# Redesigning a nanobody against a bacterial mRNA interferase

The target, a bacterial mRNA interferase: MKIGDVYLVEIPTDGGHEQAGLRPALIVQSEEKINELPTVLIVPLTSKTKATIFPFTFLIEPNQSNNLSSSSVALVFQLRAIDKRRLKHKIGKLEKRMILHMKQILKEIMELNTK

The starting nanobody, numbered sequentially along its chain: EVKLVESGGGLVQPGGSLRLSCAASGFTFSSDRMGWYRQTPGKQRDLVADIKPNGNTYYGDSVKGRFTISRDNTKNTVYLQMNSLKPEDTAVYYCARIAREGDLYSIYWGQGTQVTVSS

This is the structural model for those sequences.
């Protein structure tokens, strides 16, 4: 599990016999010491491409690296921690250029010294 | 009812080859992403390879160059050709149908077929 991996994440239901829905997300957690943590940071993806009207988002077109089924928008402003047990299946990884782009947006959100 | 039936597993020596098959029924096979995952005891299922309706493929790093996924939409069958097998390829291999509606994915699994690479 590395930064930029595309995972399907389980969306739990409150009902008992779960048939969990899975949604794509980007791993943004450093692999260093990840085994010592119960949670992982993720950025959700949506196929609702109009979401690009919000700041701190970017469009991802499907390709052989990310293995997405359709155009997706990374909702970087919805960065969140989730329980590692909700990470179900890796389906691909973001290409290097797009990982750098995501990191730049994270720097902007956190007001780190790159503007 | 979605049914996925794997076959072709077995015991093979290091460096050998196997071809896995997965017969699918109960859905429109040609419209869905199909894949192979593998699992060793105590670990989560790892993506080995998948293939999209348009024929585009994805391979996990550990199998790239050695394994080939293919599909035959006329036979509703997905294949995994495994060459240059190594002991670390020993696992139960699962056929998967990866269905999607909007942002929501569902994965349907076969029963699995054991692959053992040992001298």
């Amino acid at each position: 599990m590395k930064i930029g991996d595309v995972y399907l994440v389980e969306i739990p239901t409150d009902g008992g016999h779960e048939q969990a829905g899975l949604r794509p997300a980007l791993i943004v957690q450093s692999e260093e010491k990840i085994n010592e943590l119960p949670t992982v940071l993720i950025v959700p993806l949506t196929s609702k491409t109009k979401a690009t009207i919000f700041p701190f988002t970017f469009l991802i077109e499907p390709n052989q690296s990310n293995n997405l089924s359709s155009s997706s928008v990374a909702l970087v402003f919805q960065l969140r921690a989730i329980d590692k047990r909700r990470l179900k299946h890796k389906i691909g990884k973001l290409e290097k250029r797009m990982i750098l782009h995501m990191k730049q947006i994270l720097k902007e959100i956190m007001e780190l010294n790159t503007k | 009812e979605v049914k996925l039936v794997e076959s072709g597993g077995g015991l093979v020596q290091p460096g050998g080859s196997l071809r896995l098959s997965c017969a699918a029924s109960g859905f429109t096979f040609s419209s869905d992403r199909m894949g192979w995952y593998r699992q060793t005891p105590g670990k989560q299922r790892d993506l080995v390879a998948d293939i999209k309706p348009n024929g585009n493929t994805y391979y996990g790093d550990s199998v790239k160059g050695r394994f080939t996924i293919s599909r035959d939409n006329t036979k509703n069958t997905v294949y995994l050709q495994m060459n240059s097998l190594k002991p670390e390829d020993t696992a139960v291999y699962y056929c998967a149908r990866i269905a999607r509606e909007g942002d929501l994915y569902s994965i349907y699994w076969g029963q699995g077929t054991q692959v053992t690479v040992s001298s």

None of these binders was made or assayed, so every structure and binding effect here is a prediction.

1. The first candidate carried R33→Y/D50→Y. In the starting design, the initial template, R33 of CDR1 hydrogen-bonded to the target's N67 backbone and S69, while D50 of CDR2 bonded to N67. The result was a far poorer predicted binder and was dropped. It had no reliable placement on the target, perhaps because two bulky rings could not fit this polar network.

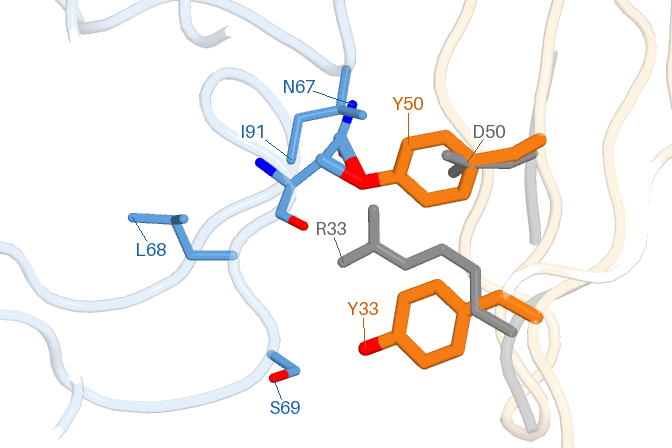
R33→Y/D50→Y near target N67, L68, S69 and I91, with old side chains gray, new ones orange and target residues blue. Here and below, any dashes link polar atoms that lie close in one sampled model; only those that persist from model to model count as bonds in the text.

2. Next came D50→L/N56→Y/Y105→I. D50 bonded to target N67, N56 grazed target Q64, and Y105 of CDR3 lay against target L8, L22 and P24, pairing backbones with L22. The predicted loss was large, and the template stood. No dependable complex emerged; losing either the polar bond or the ring's broad hydrophobic contact could have been responsible.

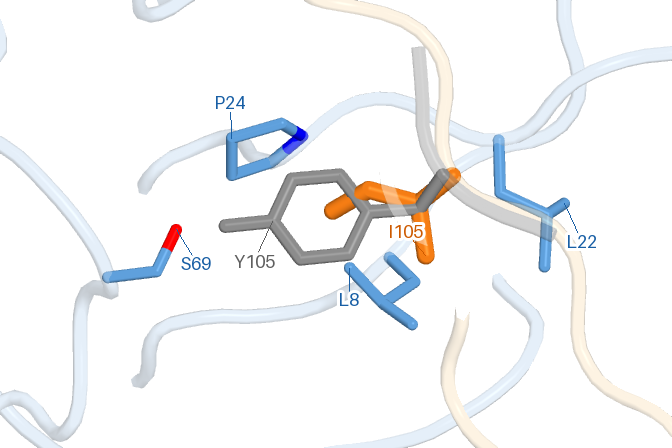
Y105→I beside target L8, L22, P24 and S69.

3. E101→R reversed the charge of a CDR3 residue with no lasting target contact. Predicted binding was essentially unchanged, and the change was not kept. The arginine found no steady partner either, so charge here probably mattered little.

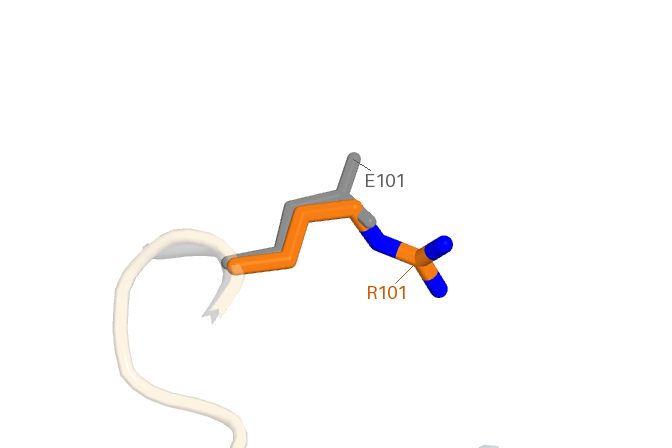
E101→R, with no target residue near enough to draw.

4. R100→H/G102→N/L104→V altered CDR3, where R100 touched target S69 and bonded to S70, G102 brushed target S47, and L104 rested against target G21 and R23. This was a better predicted binder and became the template. H100 still met S69, N102 hardly reached S47, and V104 kept G21. Binder Y105 gained a hydrogen bond to the target's S69 backbone, the binder's R45 backbone bonded to target H89, and binder Y58 reached target I91. Shorter side chains at 100 and 104 may have let the nanobody settle better, but no single change could be credited.

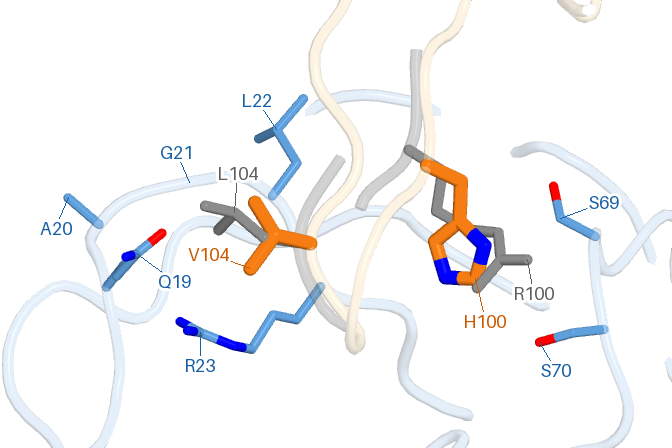
L104→V/R100→H with target Q19 through R23, S69 and S70.

5. I107→S replaced a CDR3 side chain lying against target L22 and H89. A large predicted loss followed, so isoleucine stayed. The serine hydrogen-bonded to H89 but left L22, and binder Y105 lost its packing against target S69. A new polar bond was apparently a poor trade for hydrophobic cover.

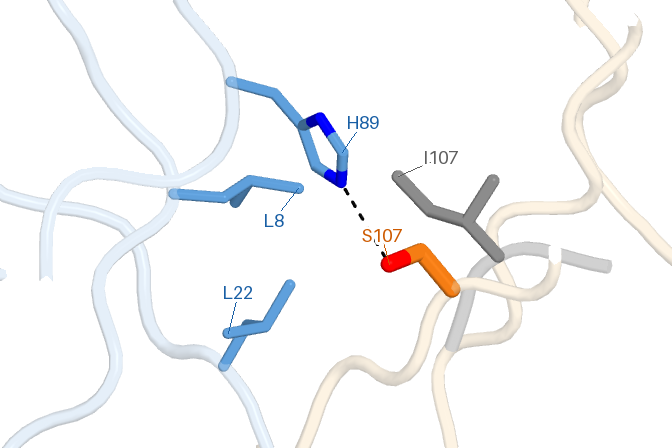
I107→S beside target L8, L22 and H89.

6. In R33→F/H100→R, the old arginine had engaged target N67 and S69, and the histidine had leaned on S69. The candidate was rejected as a much poorer predicted binder. R100 bonded to target S69 and S70, but F33 made no stable contact, and the contacts gained in candidate 4 vanished. Phenylalanine cannot donate arginine's hydrogen bonds, a plausible cost, although the reversion at 100 may also have contributed.

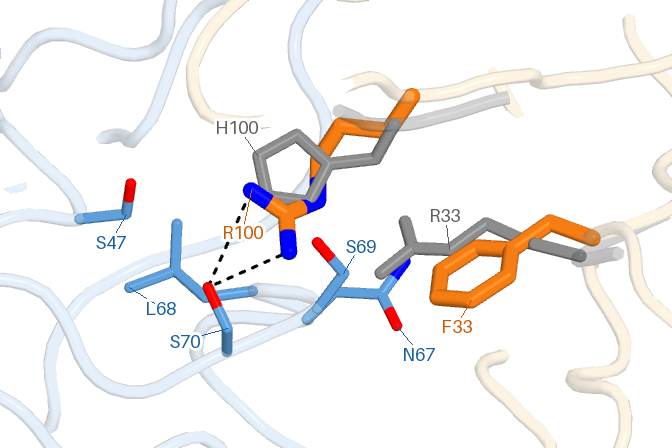
R33→F/H100→R with target S47 and N67 through S70.

7. N102→G/S106→R changed two CDR3 residues: N102 only skimmed target S47, and S106 had no steady partner. The pair gave a predicted gain and was carried forward. R106 and the backbone of binder I107 both hydrogen-bonded to target Q19, while binder V104 reached target I11 and binder Q44 met target K88. Arginine's reach probably helped engage the loop around Q19, though its effect was not separated from that of the restored glycine.

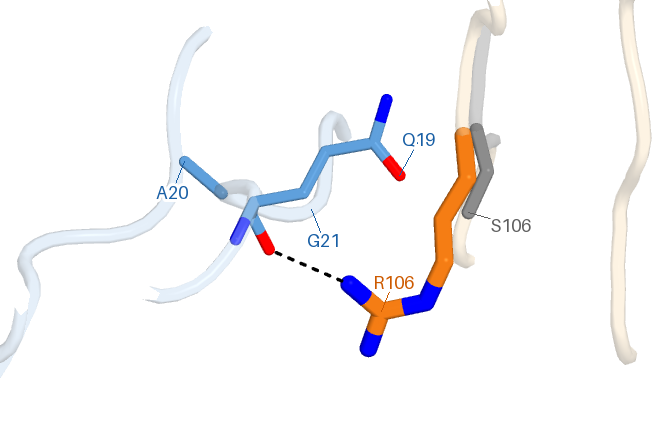
S106→R next to target Q19, A20 and G21.

8. D103→H/V104→R followed in the same loop. D103 formed a salt bridge with target R23 and hydrogen bonds with T46 and S47, and V104 touched target I11 and R23. Predicted binding fell sharply, and neither change was kept. H103 bonded to S47 and met target K48, but the salt bridge was gone, and R104 sat close to R23. Repulsion between the arginines may have compounded a poor fit of the histidine.

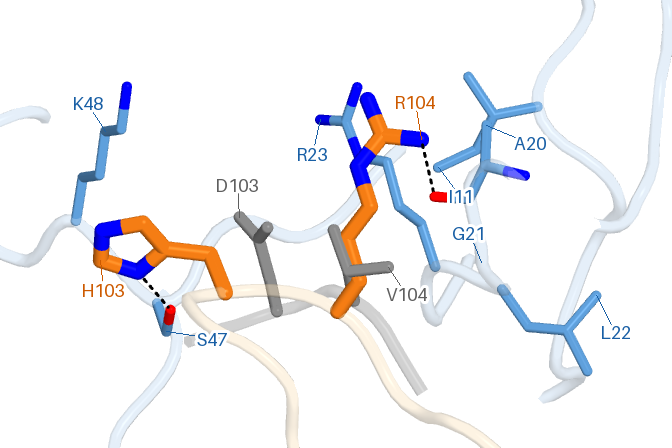
D103→H/V104→R among target I11, G21, R23, S47 and K48.

9. D103→Q alone replaced the aspartate that held target R23, T46 and S47. It made a poorer predicted binder, leaving the template as it was. The glutamine gave up those partners to lie against target K48, and binder I107 lost its backbone bond to target Q19. Either the missing charge or the extra length could have explained this.

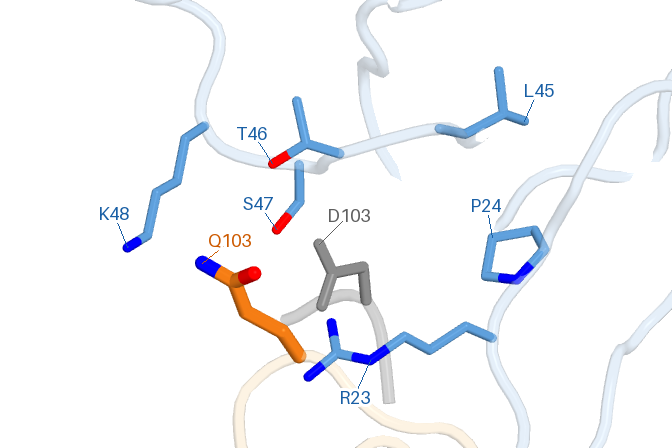
D103→Q with target R23, P24 and L45 through K48.

10. D103→L/Y105→T changed that same aspartate together with the tyrosine spanning target L8, L22, P24 and S69. The candidate suffered a large predicted loss and was discarded. Its binding position was uncertain, but threonine was probably too small to cover the tyrosine's patch, and leucine may have been awkward beside polar target T46 and S47.

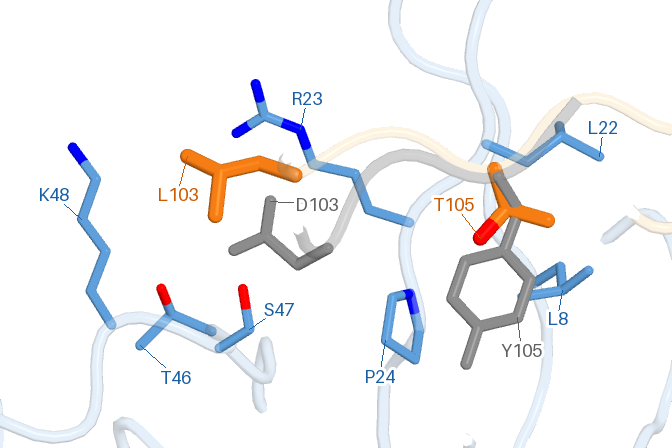
Y105→T/D103→L near target L8, L22, R23, P24, T46 and S47.

11. D50→S/D103→Q/Y108→H involved D50's bond to target N67, D103's network around target R23, and Y108's glancing contact with target Q19. This was a far poorer predicted binder and was set aside. S50 still bonded to N67, but binder K52 switched from N67 to the target's L68 backbone. Q103 made only faint contacts, and H108 no steady ones. The glutamine had already been costly alone, and the disturbance around N67 may have added to that.

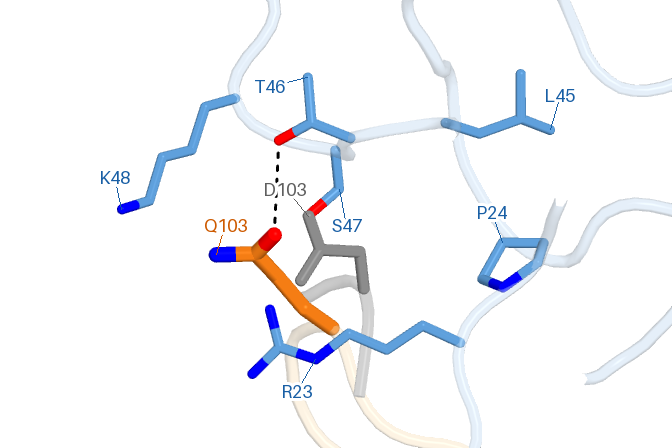
D103→Q beside target R23, T46, S47 and K48.

12. R33→Q/Y58→L/H100→Y spanned all three CDRs. R33 bonded to target N67 and S69, Y58 covered target N67, I91 and G92, and H100 touched S69. The predicted loss was large, so the template remained. Without a trustworthy complex to inspect, one could only suspect that the shorter residues at 33 and 58 loosened the hold on N67.

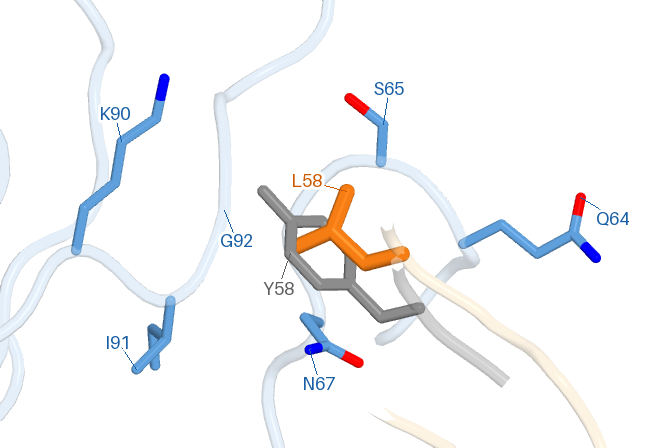
Y58→L with target Q64, S65, N67, K90, I91 and G92.

13. V104→L restored the starting residue where valine touched target I11 and R23. Predicted binding stayed about level, and valine was retained. The leucine contacted target G21 and R23, suggesting that either aliphatic side chain suited this spot.

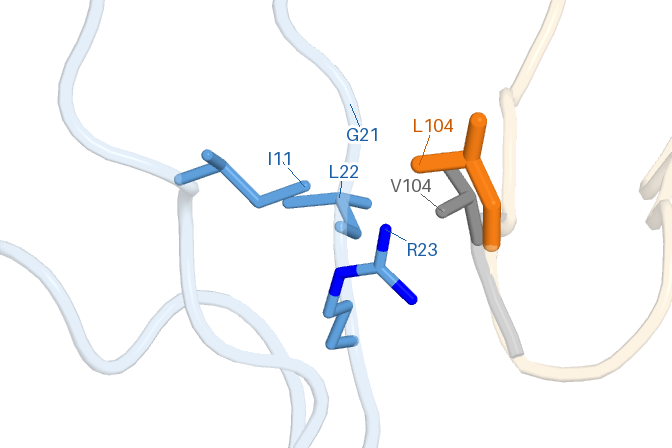
V104→L beside target I11, G21, L22 and R23.

14. V104→D/Y108→E put acids in place of that valine and the tyrosine skirting target Q19. The outcome was a much poorer predicted binder, which was not adopted. D104 formed a salt bridge with target R23, but binder D103 lost its own, and E108 found no stable partner. The bridge had merely moved, probably at the price of nonpolar contact and of crowding two negative charges together.

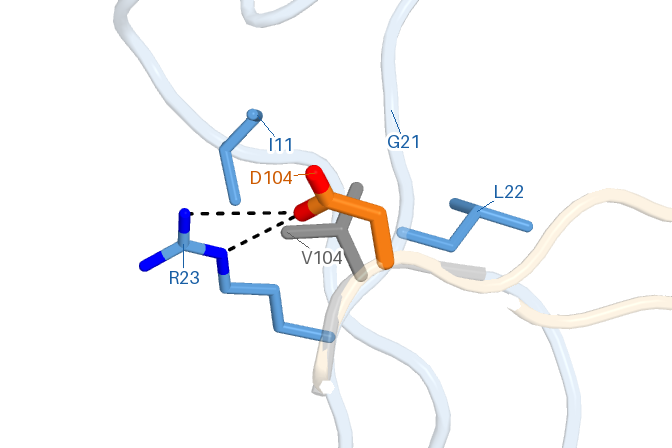
V104→D near target I11, G21, L22 and R23.

15. D103→G removed the side chain that bridged to target R23 and engaged T46 and S47. It brought a predicted gain and became the new template. The glycine only brushed target L22, R23, P24 and S47, while binder I107 gained contact with target H89 and lost its bond to Q19. These contacts did not explain the gain. Perhaps aspartate's bonds did not repay the cost of burying a charge in a tight turn, and glycine eased the loop. Limited room would also fit the results with glutamine, histidine and leucine.

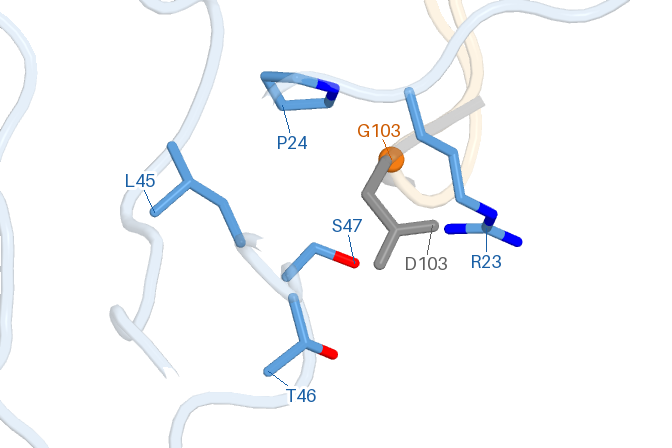
D103→G with target R23, P24, L45, T46 and S47.

16. H100→T exchanged the ring resting on target S69 for a small hydroxyl side chain. The change was neutral for predicted binding, so histidine stayed. Threonine kept the contact and added a hydrogen bond to S69, which presumably offered little over bonding to water.

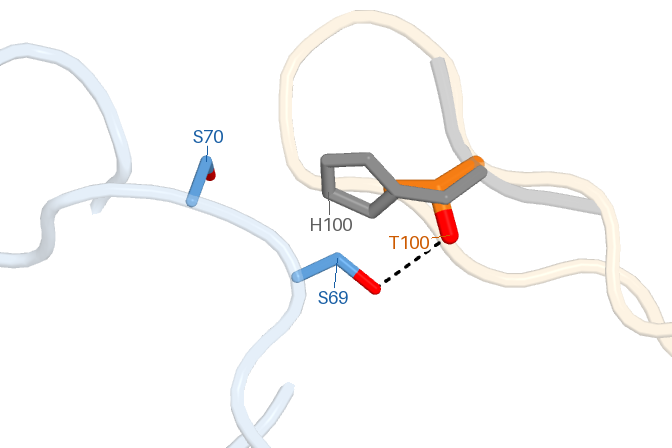
H100→T next to target S69 and S70.

17. R33→M/V104→M replaced the arginine bonded to target N67 and S69 and the valine now lying against target I11 and G21. A large predicted loss ruled it out. The nanobody shifted: M33 settled on target H89 and I91, M104 kept only G21, and binder D50 left N67 for H89. The arginine's bonds may have been keeping the binder in register, although the two changes were not separated.

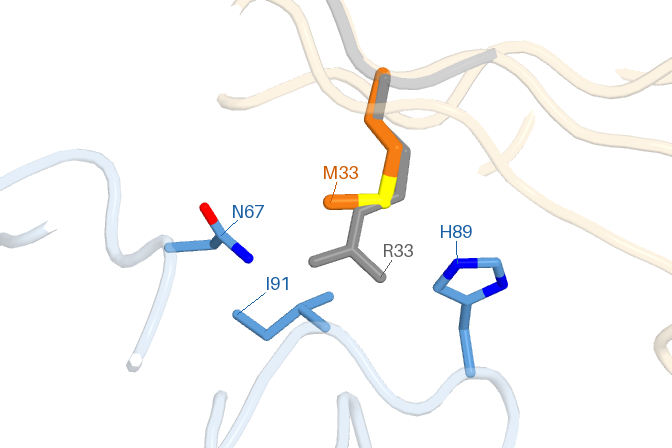
R33→M, with the old binder laid onto the new pose, near target N67, H89 and I91.

18. N56→D/Y58→K changed CDR2, where N56 had no consistent contact and Y58 lay across target N67, I91 and G92. This poorer predicted binder did not replace the template. D56 remained unengaged. K58 bonded to the backbones of target Q64 and S65 and still touched N67, but left I91 and G92, while binder K52 traded N67 for the target's L68 backbone. The new polar bonds apparently could not replace the ring's flat contact.

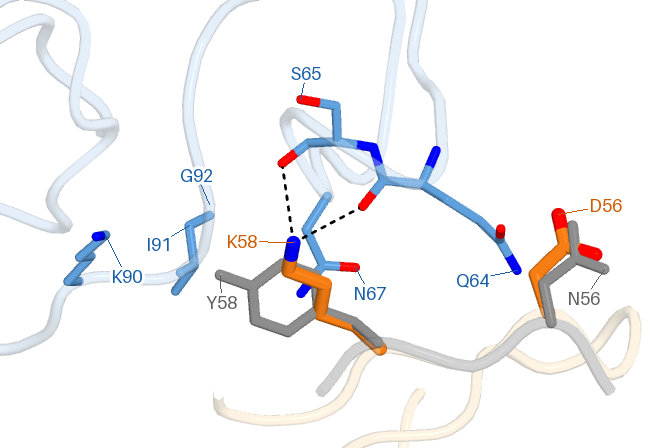
Y58→K/N56→D with target Q64, S65, N67, K90, I91 and G92.

The best design was candidate 15, a far better predicted binder than the start, with a confidently modelled interface. It carried R100→H/D103→G/L104→V/S106→R, all in CDR3, position 102 having returned to glycine.

Its sequence: EVKLVESGGGLVQPGGSLRLSCAASGFTFSSDRMGWYRQTPGKQRDLVADIKPNGNTYYGDSVKGRFTISRDNTKNTVYLQMNSLKPEDTAVYYCARIAHEGGVYRIYWGQGTQVTVSS

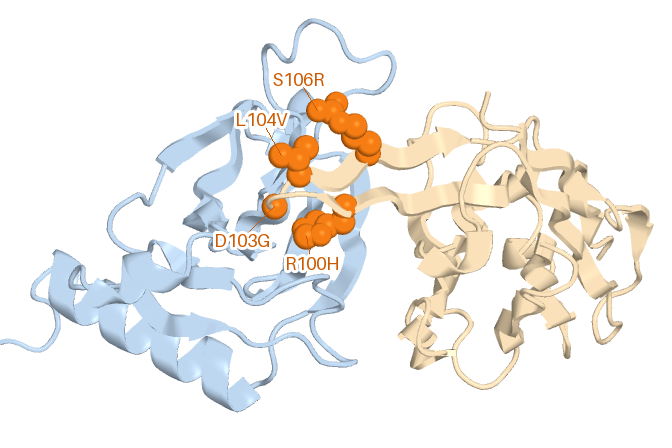
The whole final complex, with the target pale blue, the binder pale orange and side chains that differ from the start as orange spheres.

Overall, the predictions favored a polar grip on the target's N67–S69 loop through binder R33, D50 and K52, with an aromatic Y58 covering target N67, I91 and G92. They also favored hydrophobic cover for the target's strands: binder Y105 over L8 and P24, pairing backbones with L22, and binder I107 against L22 and H89. In the binder's framework, Y37 and W109 met target H89 and L47 met target I91, though none was varied.

Elsewhere in CDR3, the predictions favored glycine at 103, valine or leucine at 104, and histidine or threonine at 100. Arginine at 106 belonged to the preferred set too, ending with a salt bridge to target D14 and hydrogen bonds to target H17 and the Q19 backbone. They disfavored serine at 107 and glutamine at 103 and, on evidence from combined changes only, charge at 104 or replacement of R33, D50, Y58 or Y105. An extra hydrogen bond or salt bridge tended to bring no predicted gain when it came at the expense of nonpolar contact.